User: The target is the bacterial protein Slr1999, or possibly one domain of it: MKVKVILKILERDGWYVARIRGSHRQLKHPHKAGLVTVLGKPSDELAPGTLASILKQSSQAIRYYFMKYLVIIETTTTGFSAYSPDLPGCVATGKTKQEVEQNMSEAIAFHLEGMRLEGLTIPEPTSFSAYVTVAA

The starting design is an 81-residue helical minibinder: SEEEELRYLMRLMERLENGDDPKEIAKEALKFIKENVDEEYVEDFQEPVEDIMKEGNPETKKDFLKLILVILMKDVIARSQ

Predicted complex (target, then binder):
């Protein structure tokens, strides 16, 4: 794997080159702590074990994109509203069920990004739903 | 649709985390890339996925494929907005 290939992958993950010293590129992420160091010219092949080292340095934020949060969707006079019990203040609206689901997905992503920027702990998704049948 | 694409990628991630063979996950990821990623960017994903299959370290393969799947999911989410 060439150095330019891993640099492009890291860039797509949000890493940027903060400093260049000779053939050393030091990368930072706006939302991830630490540094990733990539050695060599873009046309060079990665040395053995270098990919594993880069992945270890960059791996901390992968978890944040796969969390499943419960979303409660309620009908309103003009459409739908949504919130998550695990994410206070994270809300969305939409005219259709599909629209509010998409808007809530975006709102959650934005909310978690803001929490990372402030150095806050990301809440774990602990809520779940249940339906109980009763005679009324 | 972007929702179907996201669900497919999330399923691949679950299989990878549950210990499915990274080689099989990579094959399915390549199929997704060829079918769903903009032609301009296909090689940017295809080449690294093909190269990682030559990697002898199974943990490195797994970690790299997880990173690729994350990036693909981000791209799908960005397109749906």
């Amino acid at each position: 794997m060439k150095v330019k290939v891993i640099l492009k992958i890291l860039e797509r993950d949000g890493w940027y080159v903060a400093r260049i010293r000779g053939s050393h590129r030091q990368l930072k992420h706006p939302h991830k702590a630490g540094l990733v160091t990539v050695l060599g010219k873009p046309s060079d092949e990665l040395a053995p074990g270098t990919l594993a080292s880069i992945l270890k340095q960059s791996s901390q934020a992968i978890r944040y994109y796969f969390m499943k949060y419960l979303v409660i969707i309620e009908t309103t006079t003009t459409g739908f509203s949504a919130y998550s019990p695990d994410l206070p203040g994270c809300v969305a609206t939409g005219k259709t069920k599909q629209e509010v689901e998409q808007n809530m997905s975006e709102a959650i992503a934005f909310h978690l990004e803001g929490m990372r920027l402030e150095g806050l702990t990301i809440p774990e998704p602990t809520s779940f739903s249940a339906y109980v049948t009763v005679a009324a | 649709s972007e929702e179907e694409e996201l669900r497919y990628l999330m399923r691949l991630m679950e299989r990878l985390e549950n210990g499915d063979d990274p080689k099989e996950i990579a094959k399915e990821a390549l199929k997704f890339i060829k079918e769903n990623v903009d032609e301009e960017y296909v090689e940017d994903f295809q080449e690294p996925v093909e190269d990682i299959m030559k990697e002898g370290n199974p943990e490195t393969k797994k970690d790299f494929l997880k990173l690729i799947l994350v990036i693909l999911m981000k791209d799908v989410i960005a397109r749906s907005q």

Where do the two meet?

Reply: The binder's third and fourth helices cover a largely helical face of the target. There, target Val5, Ile9, Leu51, Leu55, Ile62 and Phe66 offer hydrophobic surface, bordered by the charges of Lys8, Arg12 and Asp13. All structures and outcomes here are computed, and none is measured.

User: Binder Leu67 and Ile71 both rest against target Ile9 and Asp13. Is binding preserved in the L67M/I71N variant?

Reply: No, predicted binding is greatly reduced, and no reliable complex emerges. Polar asparagine probably suits Ile9 poorly, though the flexible methionine could also contribute.

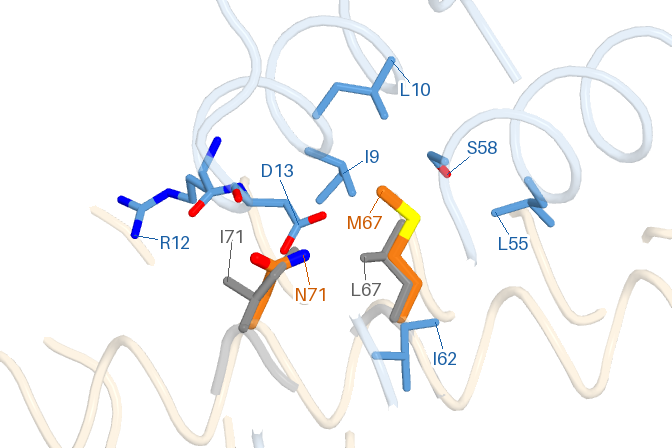
L67M/I71N near target Ile9 and Asp13, with old side chains gray, new ones orange and target residues blue. Dashes in these pictures mark polar contacts in a single prediction; some don't hold up in repeat predictions, and the text doesn't count them.

User: Binder Asp44 forms a salt bridge with target Lys8. Is D44R/I71V, which also shortens Ile71, an improvement or a regression?

Reply: A predicted regression, with the binder's placement left uncertain. Arginine may be repelled by Lys8, and valine may cover Ile9 less well, but their effects cannot be separated.

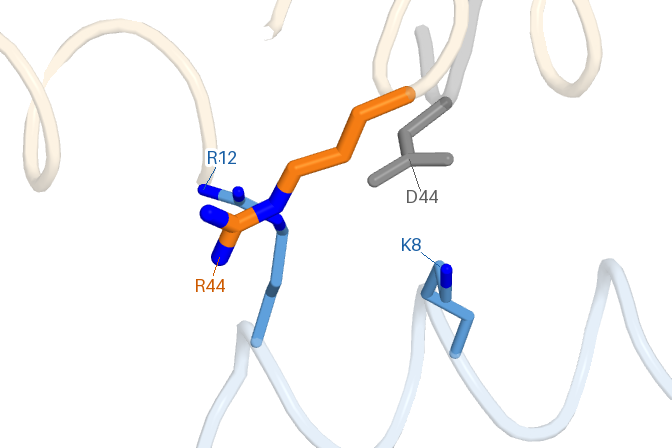
D44R beside target Lys8 and Arg12.

User: Binder Val70 touches target Ile62, Tyr65 and Phe66. Is the V70S variant predicted to bind more strongly?

Reply: Yes, it appears to, and it becomes the baseline for further replacements. The binder shifts, and Ser70 hydrogen-bonds to target Asp13. Binder Leu6 and Ile77 reach target Phe66, while binder Lys74 loses its salt bridge to Asp13. A small hydroxyl-bearing side chain probably suits that carboxylate better than valine does.

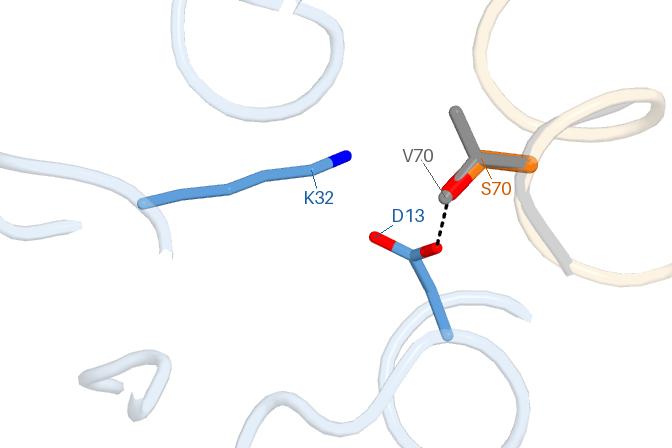
V70S with target Asp13 and Lys32.

User: Binder Thr60 now grazes target Ala52 and Leu55, and binder Ile77 meets target Phe66. How would you characterise the impact of T60Y/I77L on the bound state?

Reply: It is predicted to be destabilised, so neither replacement stays. Tyr60 leans on target Ala52, but Leu77 only brushes target Tyr65, and binder Ile52 loses target Met1. The new ring may not make up for the lost hydrophobic contacts.

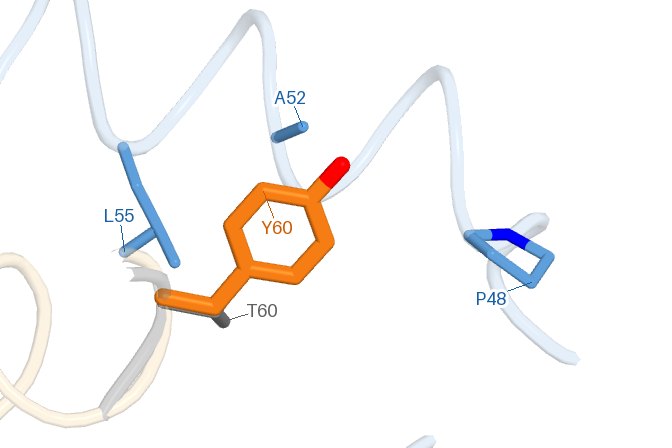
T60Y near target Pro48, Ala52 and Leu55.

User: Binder Asn57 sits in a loop without lasting target contact, and binder Lys74 hydrogen-bonds to the backbone of target Asp13. Does N57T/K74R preserve binding?

Reply: It is predicted to preserve and improve it, making this the baseline. Thr57 stays clear of the target, Arg74 lies against Asp13, and binder Leu6 and Met73 leave target Phe66. Arginine's broad, positive end may suit the acidic neighbour, but the contacts do not clearly explain the gain.

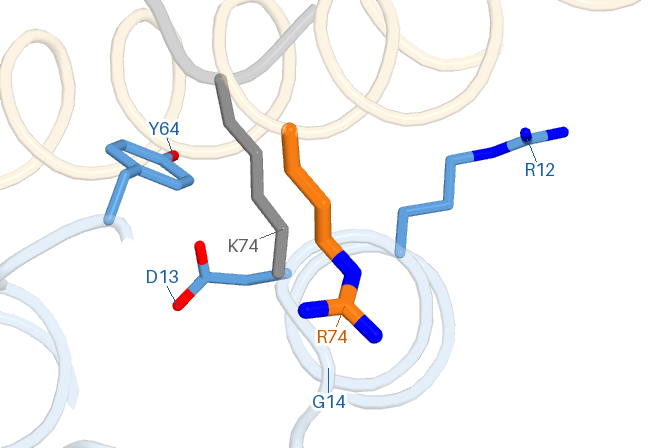
K74R among target Arg12, Asp13, Gly14 and Tyr64.

User: Neither Met10 nor Met73 of the binder consistently touches the target in this baseline. Is M10W/M73K a step forward or back?

Reply: A large step back in the predictions, with no dependable bound arrangement. Lost contacts cannot explain it. Bulky tryptophan or charged lysine might disturb how the binder's own helices fit together.

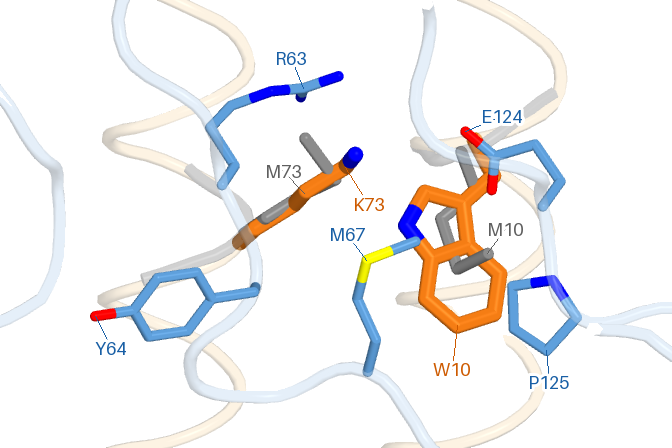
M10W/M73K with target Arg63, Tyr64 and Met67.

User: Binder Asp44 now pairs with both Lys8 and Arg12 of the target, while the terminal Gln81 has no regular partner. Should D44V/Q81V bind more strongly?

Reply: No, it is expected to bind more weakly. Val44 still touches Lys8 but cannot form salt bridges, and binder Phe45 loses Arg12. Val81 finds target Leu117, which apparently does not compensate. Together with the arginine variant, this suggests that position 44 prefers an acid.

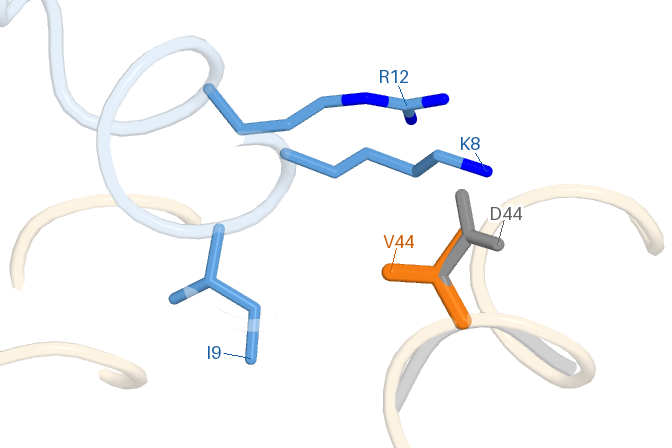
D44V beside target Lys8, Ile9 and Arg12.

User: Binder Asp51 has no persistent contact with the target. What does D51E do to the bound state?

Reply: Its predicted stability is essentially unaltered, and Asp51 stays. The longer glutamate reaches target Met1 and hydrogen-bonds to its backbone. A bond to a potentially mobile chain end may be worth little.

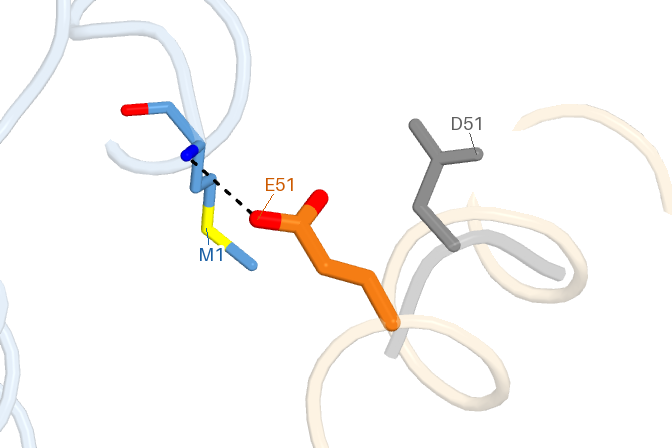
D51E next to target Met1.

User: Binder Tyr41 lies against target Arg12, and binder Lys66 skims target Ser59. Is binding preserved with Y41I/K66I?

Reply: Preserved and greatly improved, by prediction, so this is the new baseline. Ile41 keeps the Arg12 contact, and Ile66 nestles against target Ser59, Ile62 and Arg63. The binder shifts, its Glu17 forming a salt bridge with Arg63, although its Lys62 also approaches that positive charge and its Phe64 leaves target Met1. Exchanging a charge for hydrophobic surface near Arg63 plausibly helps, but both replacements arrive together.

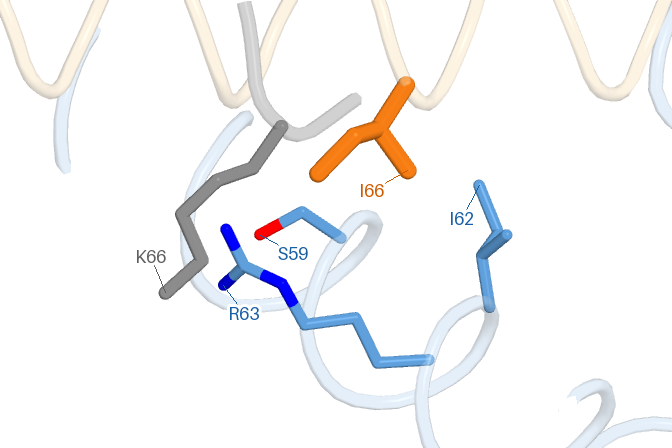
K66I against target Ser59, Ile62 and Arg63.

User: Binder Glu59 forms a salt bridge with target Lys56, and binder Ile71 touches target Ile9, Arg12 and Asp13. Is E59F/I71V an improvement or a regression?

Reply: A large predicted regression. Phe59 finds no lasting partner, and Val71 loses Ile9. The binder moves, gaining contacts with target Val5, Glu106 and Phe110, but its Glu17 leaves target Arg63 and its Ile41 leaves target Arg12. Either the missing charge or the shorter side chain could unsettle it.

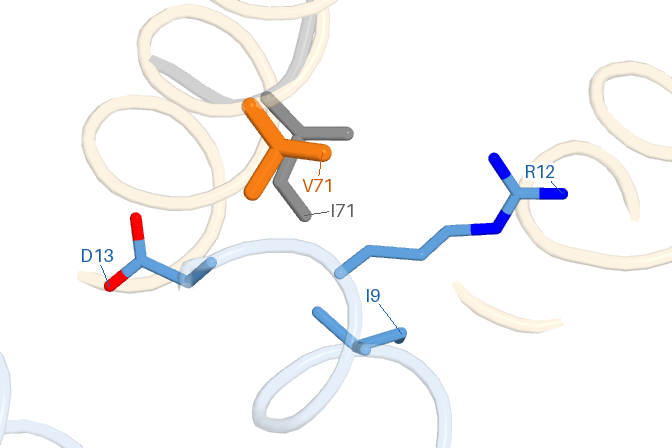
I71V with target Ile9, Arg12 and Asp13.

User: Binder Phe45 rests on target Arg12. Is F45K predicted to strengthen binding?

Reply: No, binding appears much weaker, and no trustworthy pose is found. This lone replacement shows that position 45 matters. An aromatic ring can lie favourably against arginine, whereas lysine likely brings repulsion.

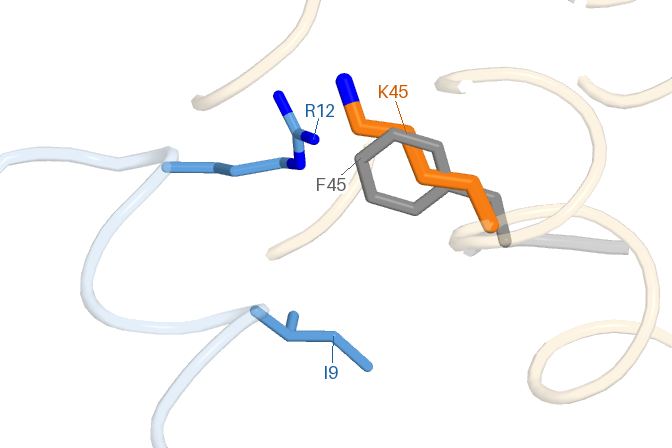
F45K near target Ile9 and Arg12.

User: Binder Asp63 touches target Leu55, hydrogen-bonds to target Ser59 and pairs with target Arg63. How does F45D/D63E, which also replaces the ring beside Arg12, affect the bound state?

Reply: It is strongly destabilised in the prediction, leaving no well-defined complex. An opposite charge is perhaps no substitute for the ring, and glutamate may be too long for Asp63's polar network. Either could be responsible.

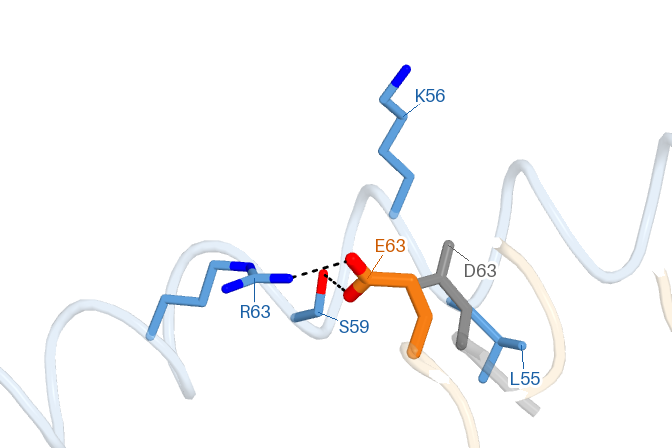
D63E among target Leu55, Lys56, Ser59 and Arg63.

User: Binder Phe64 covers target Ile9 and Leu55, and binder Arg74 lies along target Asp13. Does binding survive F64N/R74V?

Reply: Predicted binding falls sharply, and the binder has no convincing placement. Asparagine puts a small polar group on a hydrophobic patch, while valine removes a positive charge beside an acid. Both are plausible causes.

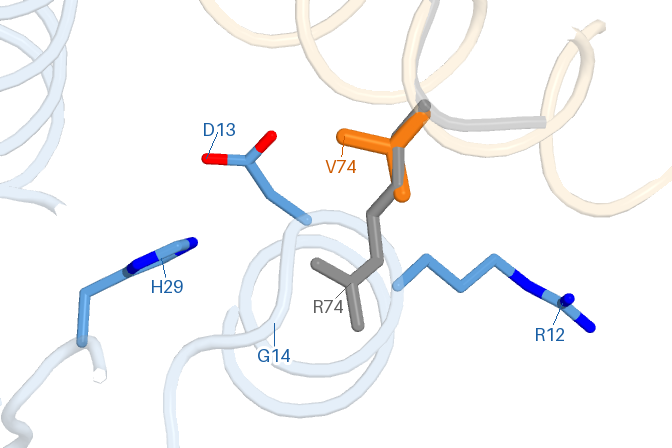
R74V near target Arg12, Asp13, Gly14 and His29.

User: Consider again binder Phe45, on target Arg12, and binder Glu59, paired with target Lys56. Is F45L/E59K better or worse than the baseline?

Reply: It is predicted to be worse. Leu45 only brushes target Ile9, and Lys59 has no stable partner. Binder Glu17 and Asp44 lose their salt bridges to target Arg63 and Lys8, despite new contacts with target Met1, Val5 and Lys32. Leucine may be an incomplete stand-in for the ring, and the reversed charge may also cost something.

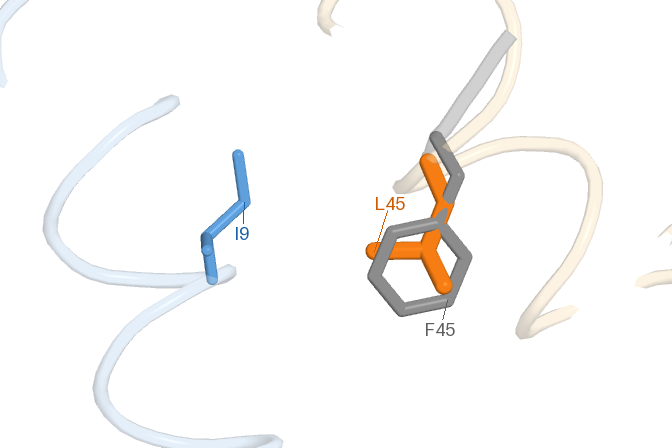
F45L beside target Ile9.

User: Binder Glu14 forms a salt bridge with target Lys68, and binder Ile41 touches target Arg12. Would E14K/I41Y bind more strongly?

Reply: No, predicted binding is comparable, and the baseline stands. Lys14 loses the salt bridge, while Tyr41 still meets Arg12. Unless the effects cancel, that bridge is dispensable and position 41 accepts either residue, pointing to K66I as the main source of the earlier gain.

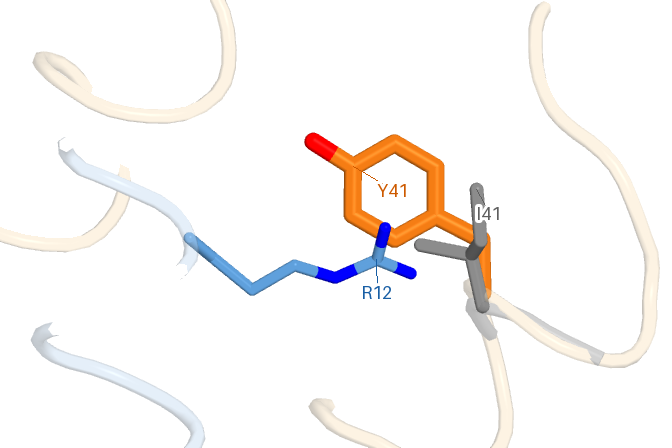
I41Y against target Arg12.

User: Binder Ser70 hydrogen-bonds to target Asp13 and touches target Ile62. What is the impact of S70I on the bound state?

Reply: It is predicted to be heavily destabilised, with no credible docking. Isoleucine cannot make the hydrogen bond and probably crowds Asp13, consistent with serine's earlier advantage over valine.

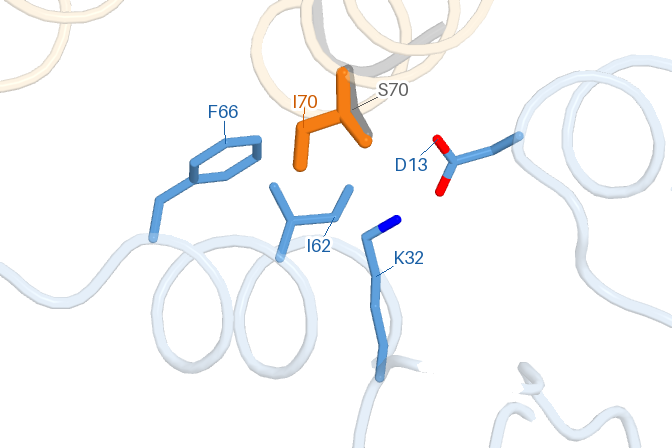
S70I among target Asp13, Lys32, Ile62 and Phe66.

User: D63Y/S70V replaces binder Asp63, which bonds to target Ser59 and Arg63, and binder Ser70, which bonds to target Asp13. Is binding preserved?

Reply: No, it is expected to drop greatly, and the pose cannot be established. Tyrosine trades a compact charge for bulk, and valine lacks the hydroxyl. Valine is tolerated in the starting design, so it may not account for the whole loss.

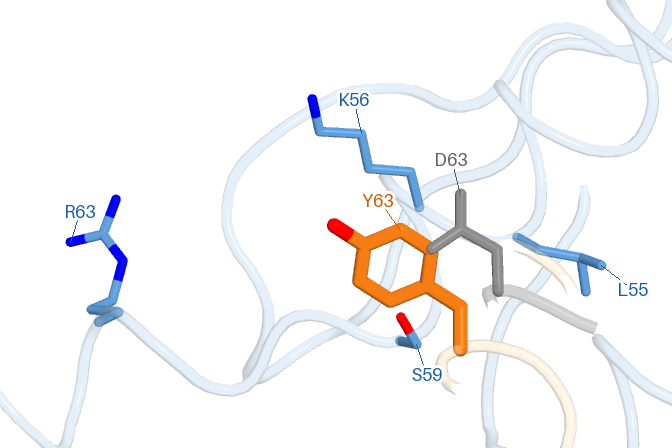
D63Y near target Leu55, Lys56, Ser59 and Arg63.

User: Which design comes out best overall?

Reply: The one carrying Y41I/N57T/K66I/V70S/K74R. Its interface is modelled with confidence, and its predicted binding is far better than the start's.

Its sequence is: SEEEELRYLMRLMERLENGDDPKEIAKEALKFIKENVDEEIVEDFQEPVEDIMKEGTPETKKDFLILILSILMRDVIARSQ

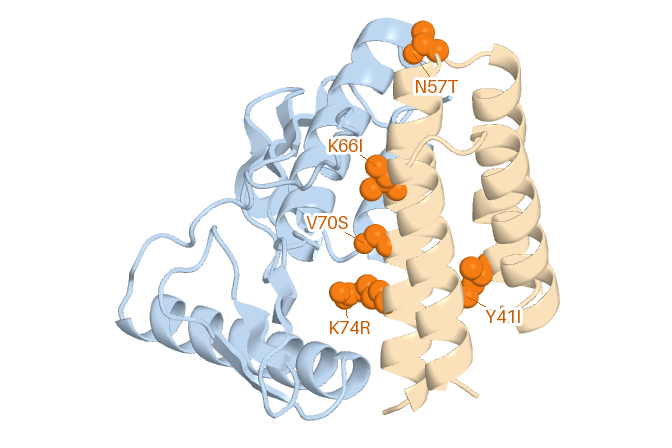
The whole final complex, with the target pale blue, the binder pale orange and side chains that differ from the start as orange spheres.

User: What does this target want from a binder?

Reply: The predictions favour a hydrophobic centre bordered by matched polar groups. Binder Phe64, Leu67 and Ile71 cover target Ile9 and its neighbours, and Ile66 extends that cover to target Ile62 and Arg63. The clearest evidence, from single replacements, supports a small hydrogen-bonding serine at binder position 70, facing target Asp13, and phenylalanine over lysine at position 45, facing target Arg12.

Around these, the predictions favour binder Asp44 for target Lys8 and Arg12, Glu59 for target Lys56, Asp63 for target Ser59 and Arg63, and Arg74 beside target Asp13. Those preferences rest on paired replacements and are less certain. Binder positions 14, 41 and 51 appear more forgiving.

The predictions argue against positive charges facing the target's lysines and arginines, smaller or polar residues over its Ile9, and branched hydrophobic residues at binder position 70. They also urge caution with binder Met10 and Met73, since residues can matter even without a steady target contact.